# Mutating a minibinder against a putative TetR-family regulator

The target was a putative TetR-family transcriptional regulator from Actinomycetes, and the sequence used may represent a single domain of it. The binding site spanned several helices and loops, mixing charged side chains with nonpolar patches and exposed backbone.

Target sequence: MGRWTPNARGRLETAALELYDEHGYDQVTVTQIAECAGLTERTYFRHFADKREVLFGGSQLLHDHLVQRVTDAPPSAAPWAAVTAALSTAGDVFPADRESSRQRQRVITAHPGLLERELIKLASLSEALADALQRRGVPARTARLTADTAIAVFKAAFARWLETPEQPDFATLVREASEEQRAVVGG

Starting minibinder, 92 residues: SEEIEEKLEEVEEQIEDALDDLFQLSPLLPRLHEIFMKRAEKVFDAAIKGEPDEDAVHNLKQDAKYIMRLEKKFFEKMEILVKLIEEYIALQ

Computed backbone of the complex, before any changes:
Amino acid sequence: MGRWTPNARGRLETAALELYDEHGYDQVTVTQIAECAGLTERTYFRHFADKREVLFGGSQLLHDHLVQRVTDAPPSAAPWAAVTAALSTAGDVFPADRESSRQRQRVITAHPGLLERELIKLASLSEALADALQRRGVPARTARLTADTAIAVFKAAFARWLETPEQPDFATLVREASEEQRAVVGG
Amino acid sequence: SEEIEEKLEEVEEQIEDALDDLFQLSPLLPRLHEIFMKRAEKVFDAAIKGEPDEDAVHNLKQDAKYIMRLEKKFFEKMEILVKLIEEYIALQ
């Protein structure tokens, strides 16, 4: 009643990530996360639907950013050019601290339920990119294929971004992954 | 009364939510400004050298539009926060 803790969402995210990484996802409760952050379980559920969602709090910002870049791509841009240009800007909205991103991915990849959640979010992003391409006049089949291929490129670039020192930047990794994808298809 | 106290809790939660949104955007905007300025320098340098890059100019415009949208969201949340604080004070 009248008590407020600044940056509740950010404190919960930090606390959860530290606890999951140190103790394992299955060993940590929402109550423990809330207490570590100096908050209540009620406050946790105001921000996150369940124990998993605290690891996915940045997904909407990235989603909205990429969809808008595709929507606003030059009218004459081919579908692949539009999505790869958008992907090249994804790093602009990544957290500044790459080490926390590595930590997050370590936790997610160690637990099947979290990995499934990540894959569902990527599938939703693919659907949104395909919708944006269709609104640009791209036929549905082409839009779907283009968007799914873009996600494959994003995943490859992101994996390398996590492994690499701060250089090269994400845009460079997207270009390299796109070139590798063309070679795979026969190109 | 219980009715007033319930309303105070509701407004307090809305204040907390507005502040959390502002905290999420606050560190991002300066970084985007810096990126914009670095890209603007490169685009202008290419034009001076007689090698204008039309795609880069378009991308710079899109960077500006994205920043403007986030700034608008930030200012709207600031206005909402102030109104909620005024409401909270009035209920006490």

The binder met the site with two helices. Helix 1 lay against the target's N-terminal segment, the basic residues Arg42 and Arg46, and the region around Asp92. Helix 2 ran along the target from His65 to Pro74 and also reached Val93.

All structures, and whether each mutation helped or hurt binding, were computational predictions that no measurement confirmed. Each candidate was made from the best design so far and compared with it.

## Glutamate 34 to lysine

Mutating glutamate 34 to lysine, in binder helix 1, left the score about the same. Neither side chain made a lasting contact with the target, which probably explains why even a reversal of charge was tolerated. The starting design was retained.

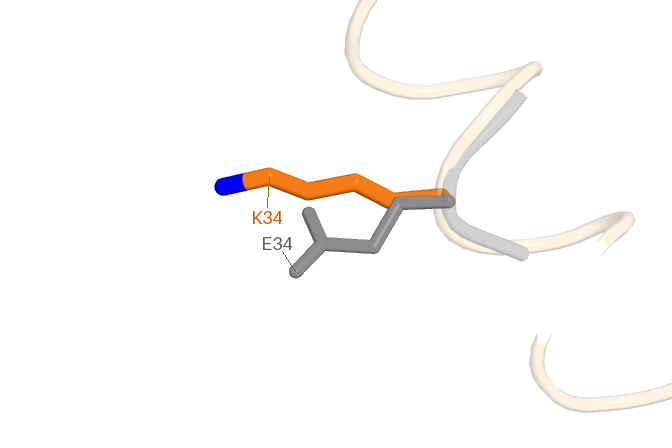
Glutamate 34 to lysine, with the old side chain in gray and the new in orange; target residues, blue in the close-ups, are too distant to appear here. Here and below, any dashes link polar atoms that lie close in one sampled model; the text goes by what most predictions agree on, which may be fewer bonds.

## Glutamate 12 to tryptophan

The candidate with glutamate 12 changed to tryptophan scored about level with the starting design. On helix 1, Glu12 had formed a hydrogen bond to the backbone of target Gly2. The large indole ring instead lay against target Gly2, Arg3 and Trp4, while binder Glu16 lost its own contact with Trp4. The gains and losses may have cancelled, and the mutation was not kept.

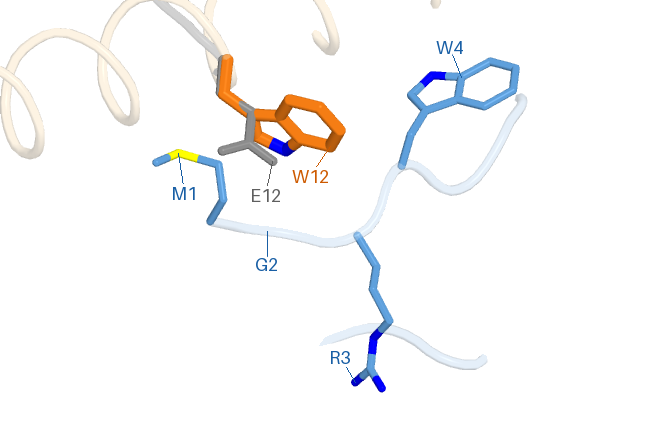
Glutamate 12 to tryptophan, beside target Met1, Gly2, Arg3 and Trp4.

## Isoleucine 35 to phenylalanine

The calculation disfavored isoleucine 35 to phenylalanine. Ile35, on helix 1, had rested against target Asp92, but the mutant could not be placed reliably, so its contacts were unknown. A rigid aromatic ring may have been too bulky for the space that the branched side chain occupied. Isoleucine stayed.

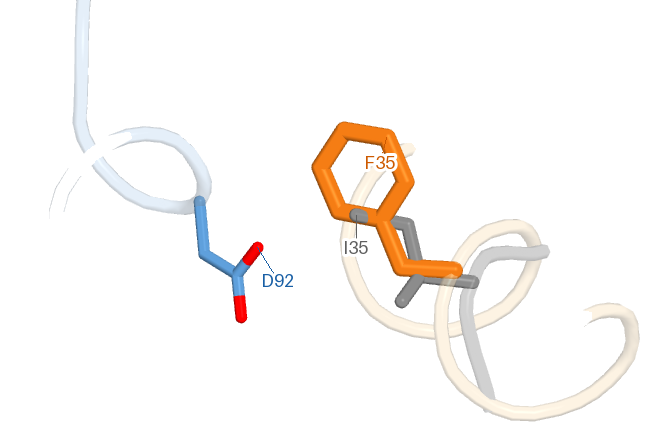
Isoleucine 35 to phenylalanine, with target Asp92.

## Tyrosine 66 to phenylalanine

With tyrosine 66 mutated to phenylalanine, the candidate scored far above the starting design. Both rings reached from helix 2 to pack against target His65 and Val93, so the contacts alone did not explain the gain.

The two residues differ only by a hydroxyl group. Burying a hydroxyl without a hydrogen-bond partner is costly because it must shed water, and phenylalanine may have kept the packing while avoiding that cost. This candidate became the best design so far.

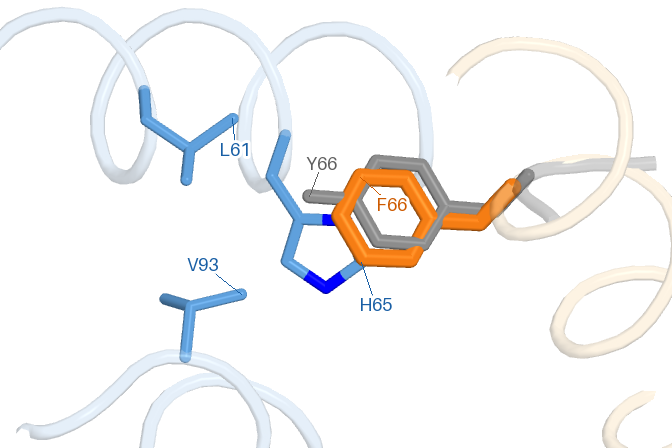
Tyrosine 66 to phenylalanine, among target Leu61, His65 and Val93.

## Phenylalanine 66 to leucine

Changing phenylalanine 66 to leucine gave a candidate that was inferior by the score. Leucine still touched target His65 but no longer reached Val93. On the other helix, binder Asp20 gained packing with target Asn7 and a hydrogen bond to its backbone. Nonpolar character alone seemed insufficient at position 66, where the longer, flat ring could span both target residues. Phe66 was retained.

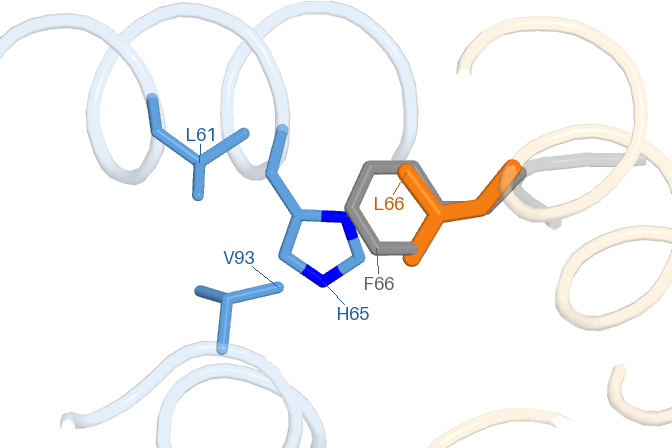
Phenylalanine 66 to leucine, with target Leu61, His65 and Val93.

## Isoleucine 35 to alanine

Isoleucine 35 to alanine scored below the best design so far. The methyl group of alanine did not maintain the contact with target Asp92, and new hydrogen bonds from binder Asp20 and Gln24 to target Asn7 did not make up the difference. Taken with the phenylalanine result, this suggested that the position suited a medium-sized side chain, and Ile35 remained.

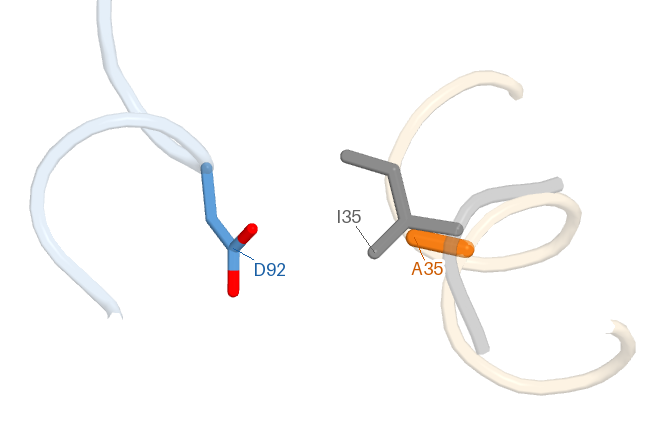
Isoleucine 35 to alanine, next to target Asp92.

## Arginine 31 to lysine

The calculation was essentially indifferent to arginine 31 to lysine, on helix 1. Arginine had donated a hydrogen bond to the backbone of target Phe94 and leaned on Ala96. Lysine bonded to the backbone of target Gly91, Asp92 and Phe94 and packed against Asp92, while binder Asp20 and Gln24 again gained hydrogen bonds to target Asn7.

Either positive side chain could apparently serve these backbone carbonyls, and the extra hydrogen bonds brought no clear advantage. Arg31 was kept.

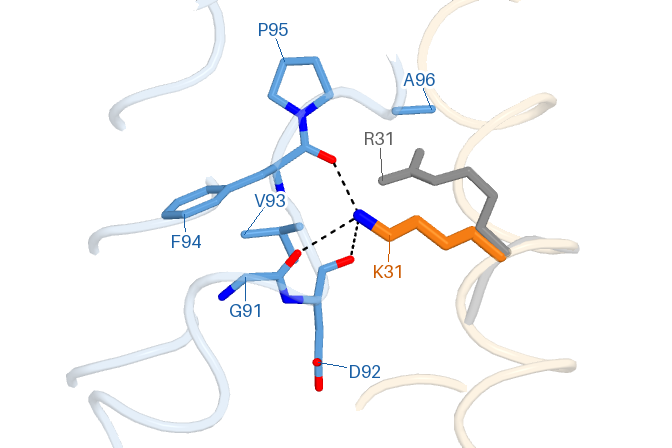
Arginine 31 to lysine, along the target stretch from Gly91 to Ala96.

## Leucine 70 to phenylalanine

Mutating leucine 70 to phenylalanine, on helix 2, was strongly disfavored by the calculation. Leucine had only grazed target Leu61, whereas the ring packed against it. Elsewhere, binder Gln24 gained a hydrogen bond to target Asn7 and binder Gln62 gained contacts with target Asp72, but binder Arg31 lost its packing with target Ala96.

These scattered changes suggested that making room for the ring shifted the binder, although the contacts did not account for so large a drop. The mutation was discarded.

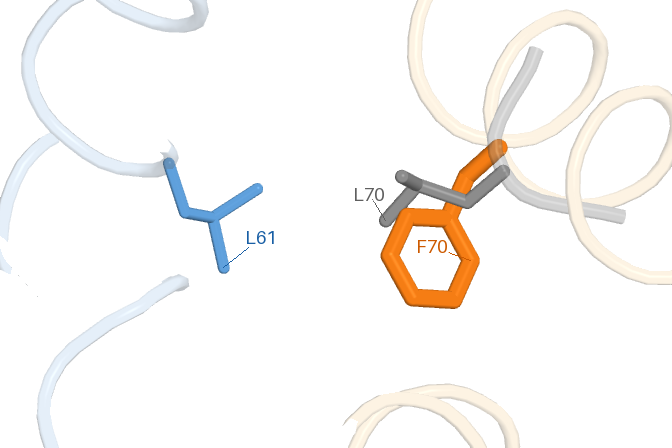
Leucine 70 to phenylalanine, facing target Leu61.

## Aspartate 63 to glutamate and phenylalanine 66 to leucine

A candidate combining aspartate 63 to glutamate with phenylalanine 66 to leucine scored far below the best design so far. On helix 2, Asp63 had formed a salt bridge with target Arg69 while sitting near the like charge of target Asp92, and Phe66 had covered target His65 and Val93.

No dependable arrangement was predicted for the double mutant. Leu66 had already been disfavored alone, and the longer glutamate may have added to the penalty, but it was not tested separately. Neither mutation was carried forward.

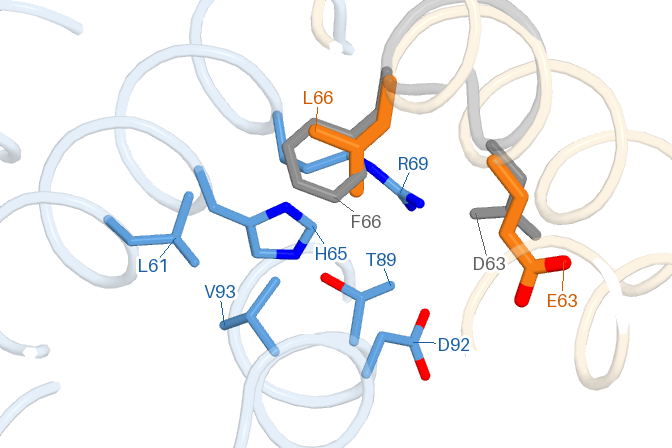
Aspartate 63 to glutamate and phenylalanine 66 to leucine, with target residues including His65, Arg69, Asp92 and Val93.

## Arginine 69 to tyrosine and leucine 70 to phenylalanine

Together, arginine 69 to tyrosine and leucine 70 to phenylalanine were far inferior by the score. The binder's Arg69, on helix 2, had packed against target Gln68 and formed a salt bridge with target Asp72, a pairing that neutral tyrosine cannot reproduce. The mutant complex was too uncertain for its contacts to be read. Because Phe70 had caused a large drop alone, the part played by Tyr69 remained unclear. Both were dropped.

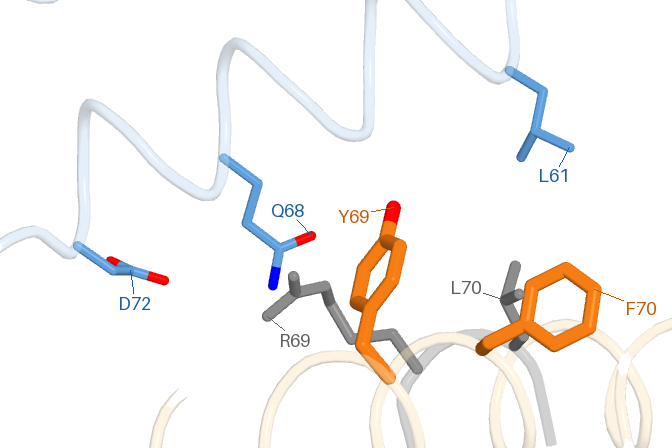
Arginine 69 to tyrosine and leucine 70 to phenylalanine, with target Leu61, Gln68 and Asp72.

## Leucine 70 to isoleucine

Leucine 70 to isoleucine scored on a par with the best design so far. Like leucine, its isomer only brushed target Leu61. Binder Asp20 picked up contacts with target Asn7, and binder Arg31 lost its contact with target Ala96. An aliphatic side chain of the same size appeared to fit about equally well, and Leu70 stayed.

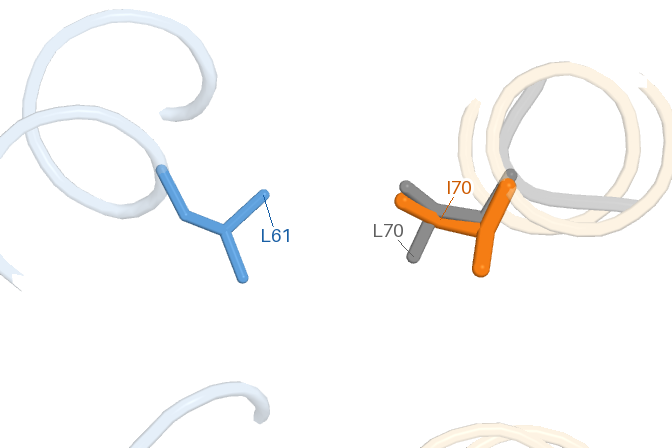
Leucine 70 to isoleucine, near target Leu61.

## Phenylalanine 23 to tyrosine and histidine 58 to tyrosine

The pairing of phenylalanine 23 to tyrosine with histidine 58 to tyrosine was favored by the calculation. On helix 1, Tyr23 lay against target Pro6 and Asn7 just as phenylalanine had. On helix 2, Tyr58 preserved histidine's hydrogen bond to the backbone of target Asp72 and its packing with Pro74, and also reached Ala73. Binder Asp20 gained contacts with target Asn7 as well.

Aromatic rings often pack well against proline, and fuller coverage of the Ala73–Pro74 loop was a plausible contribution. Neither mutation was tried alone, however, so the credit belonged to the pair. Both joined Phe66 in the best design so far.

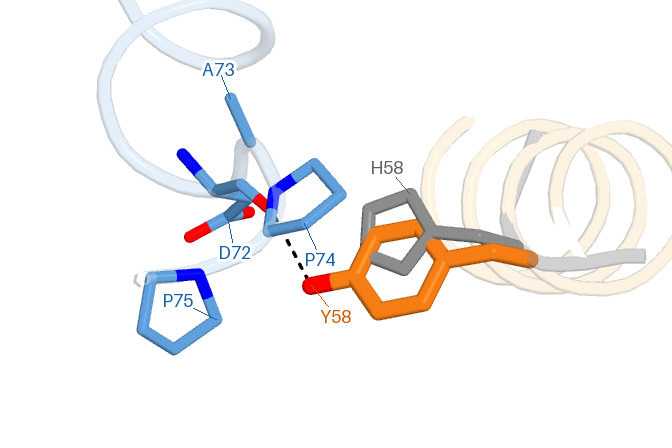
Histidine 58 to tyrosine, with target Asp72, Ala73, Pro74 and Pro75.

## Leucine 70 to tyrosine

When leucine 70 was mutated to tyrosine, the candidate scored far below the best design so far. The ring turned a glancing contact with target Leu61 into real packing. Meanwhile, target Arg69 lost both its hydrogen bond with the backbone of binder Asn59 and its contact with binder Gln62. As with phenylalanine, added bulk here may have disturbed the fit of the rest of the interface. Leucine was kept.

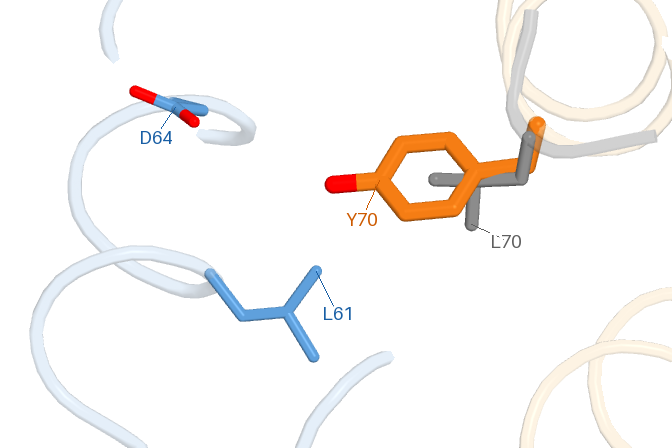
Leucine 70 to tyrosine, beside target Leu61 and Asp64.

## Aspartate 63 to glutamate and phenylalanine 66 to serine

Aspartate 63 to glutamate, combined with phenylalanine 66 to serine, was heavily disfavored by the calculation. The prediction gave no trustworthy placement from which to read new contacts. Small, polar serine was unlikely to replace the ring against target His65 and Val93, and glutamate may have altered the salt bridge to target Arg69 or the repulsion from target Asp92. The two effects could not be separated, and neither mutation was adopted.

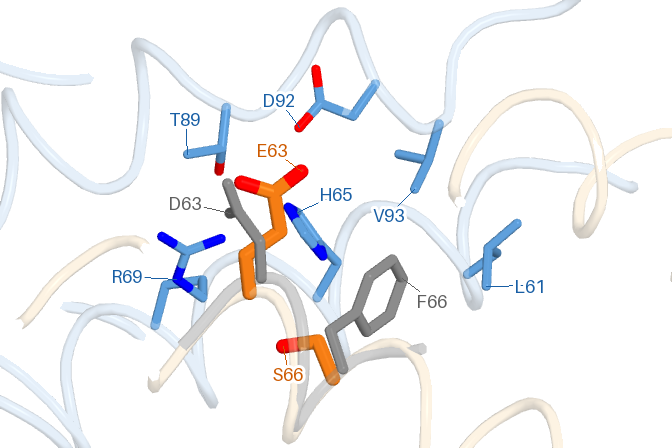
Aspartate 63 to glutamate and phenylalanine 66 to serine, with target residues including His65, Arg69, Asp92 and Val93.

## Glutamine 62 to leucine

Glutamine 62 to leucine produced a candidate that was superior by the score. From helix 2, glutamine had packed against target Arg69 without forming a hydrogen bond to the target. Leucine held that contact and added one with target Asp72. Charged side chains have nonpolar carbons in their stems, and leucine may have covered these better than a polar amide did. The mutation was carried forward.

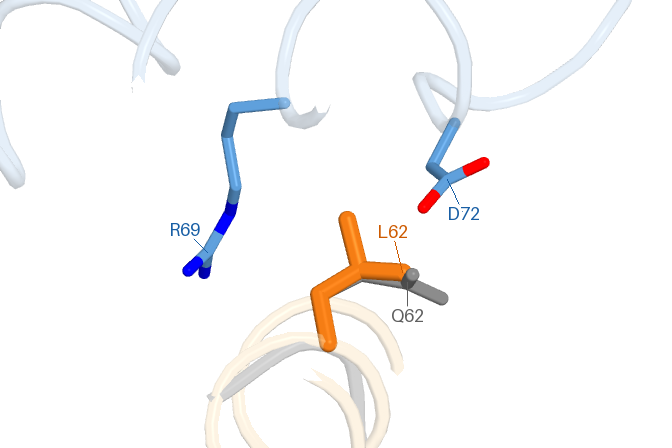
Glutamine 62 to leucine, with target Arg69 and Asp72.

## The resulting design

The best design overall carried phenylalanine 23 to tyrosine, histidine 58 to tyrosine, glutamine 62 to leucine and tyrosine 66 to phenylalanine. It scored far above the starting design, and its interface was predicted with confidence.

Final sequence: SEEIEEKLEEVEEQIEDALDDLYQLSPLLPRLHEIFMKRAEKVFDAAIKGEPDEDAVYNLKLDAKFIMRLEKKFFEKMEILVKLIEEYIALQ

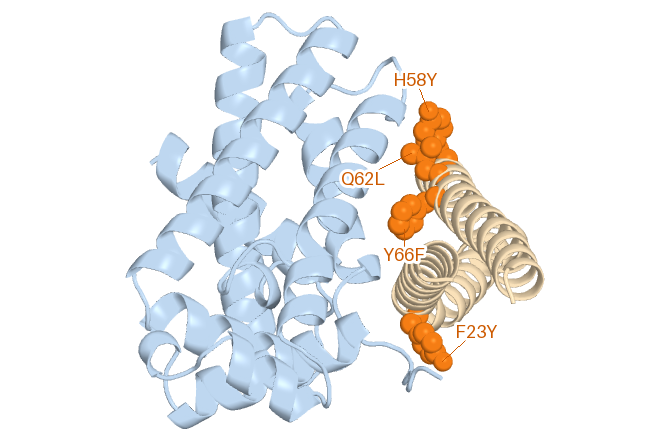
The whole final complex, with the target in pale blue, the binder in pale orange and the side chains that differ from the start as orange spheres.

## What the predictions favored against this target

On helix 2, the clearest preference was for phenylalanine at position 66, spanning target His65 and Val93 without a hydroxyl. Leucine was favored at 62, against target Arg69 and Asp72. Tyrosines at 58 and at 23 on helix 1, each beside a proline in a target loop, were favored as a pair.

Complementary charges surrounded this packing in the model, although most were never varied. Binder Glu13, Glu16 and Asp17 paired with target Arg42 or Arg46, binder Arg39 with target Asp92, binder Asp63 with target Arg69, and binder Arg69 with target Asp72. Binder Asp20 hydrogen-bonded to target Asn7, Ala8 and His47, and binder Leu19 rested on target Trp4. Position 31 accepted either arginine or lysine as a donor to the target backbone.

The predictions favored medium-sized aliphatic side chains at 35 (isoleucine) and 70 (leucine or isoleucine). They argued against alanine or phenylalanine at 35, against losing the ring at 66, and strongly against phenylalanine or tyrosine at 70, despite the closer contact those rings made with the target. Mutations at binder positions 63 and 69 appeared only in strongly disfavored pairs, so keeping those salt bridges was the cautious choice.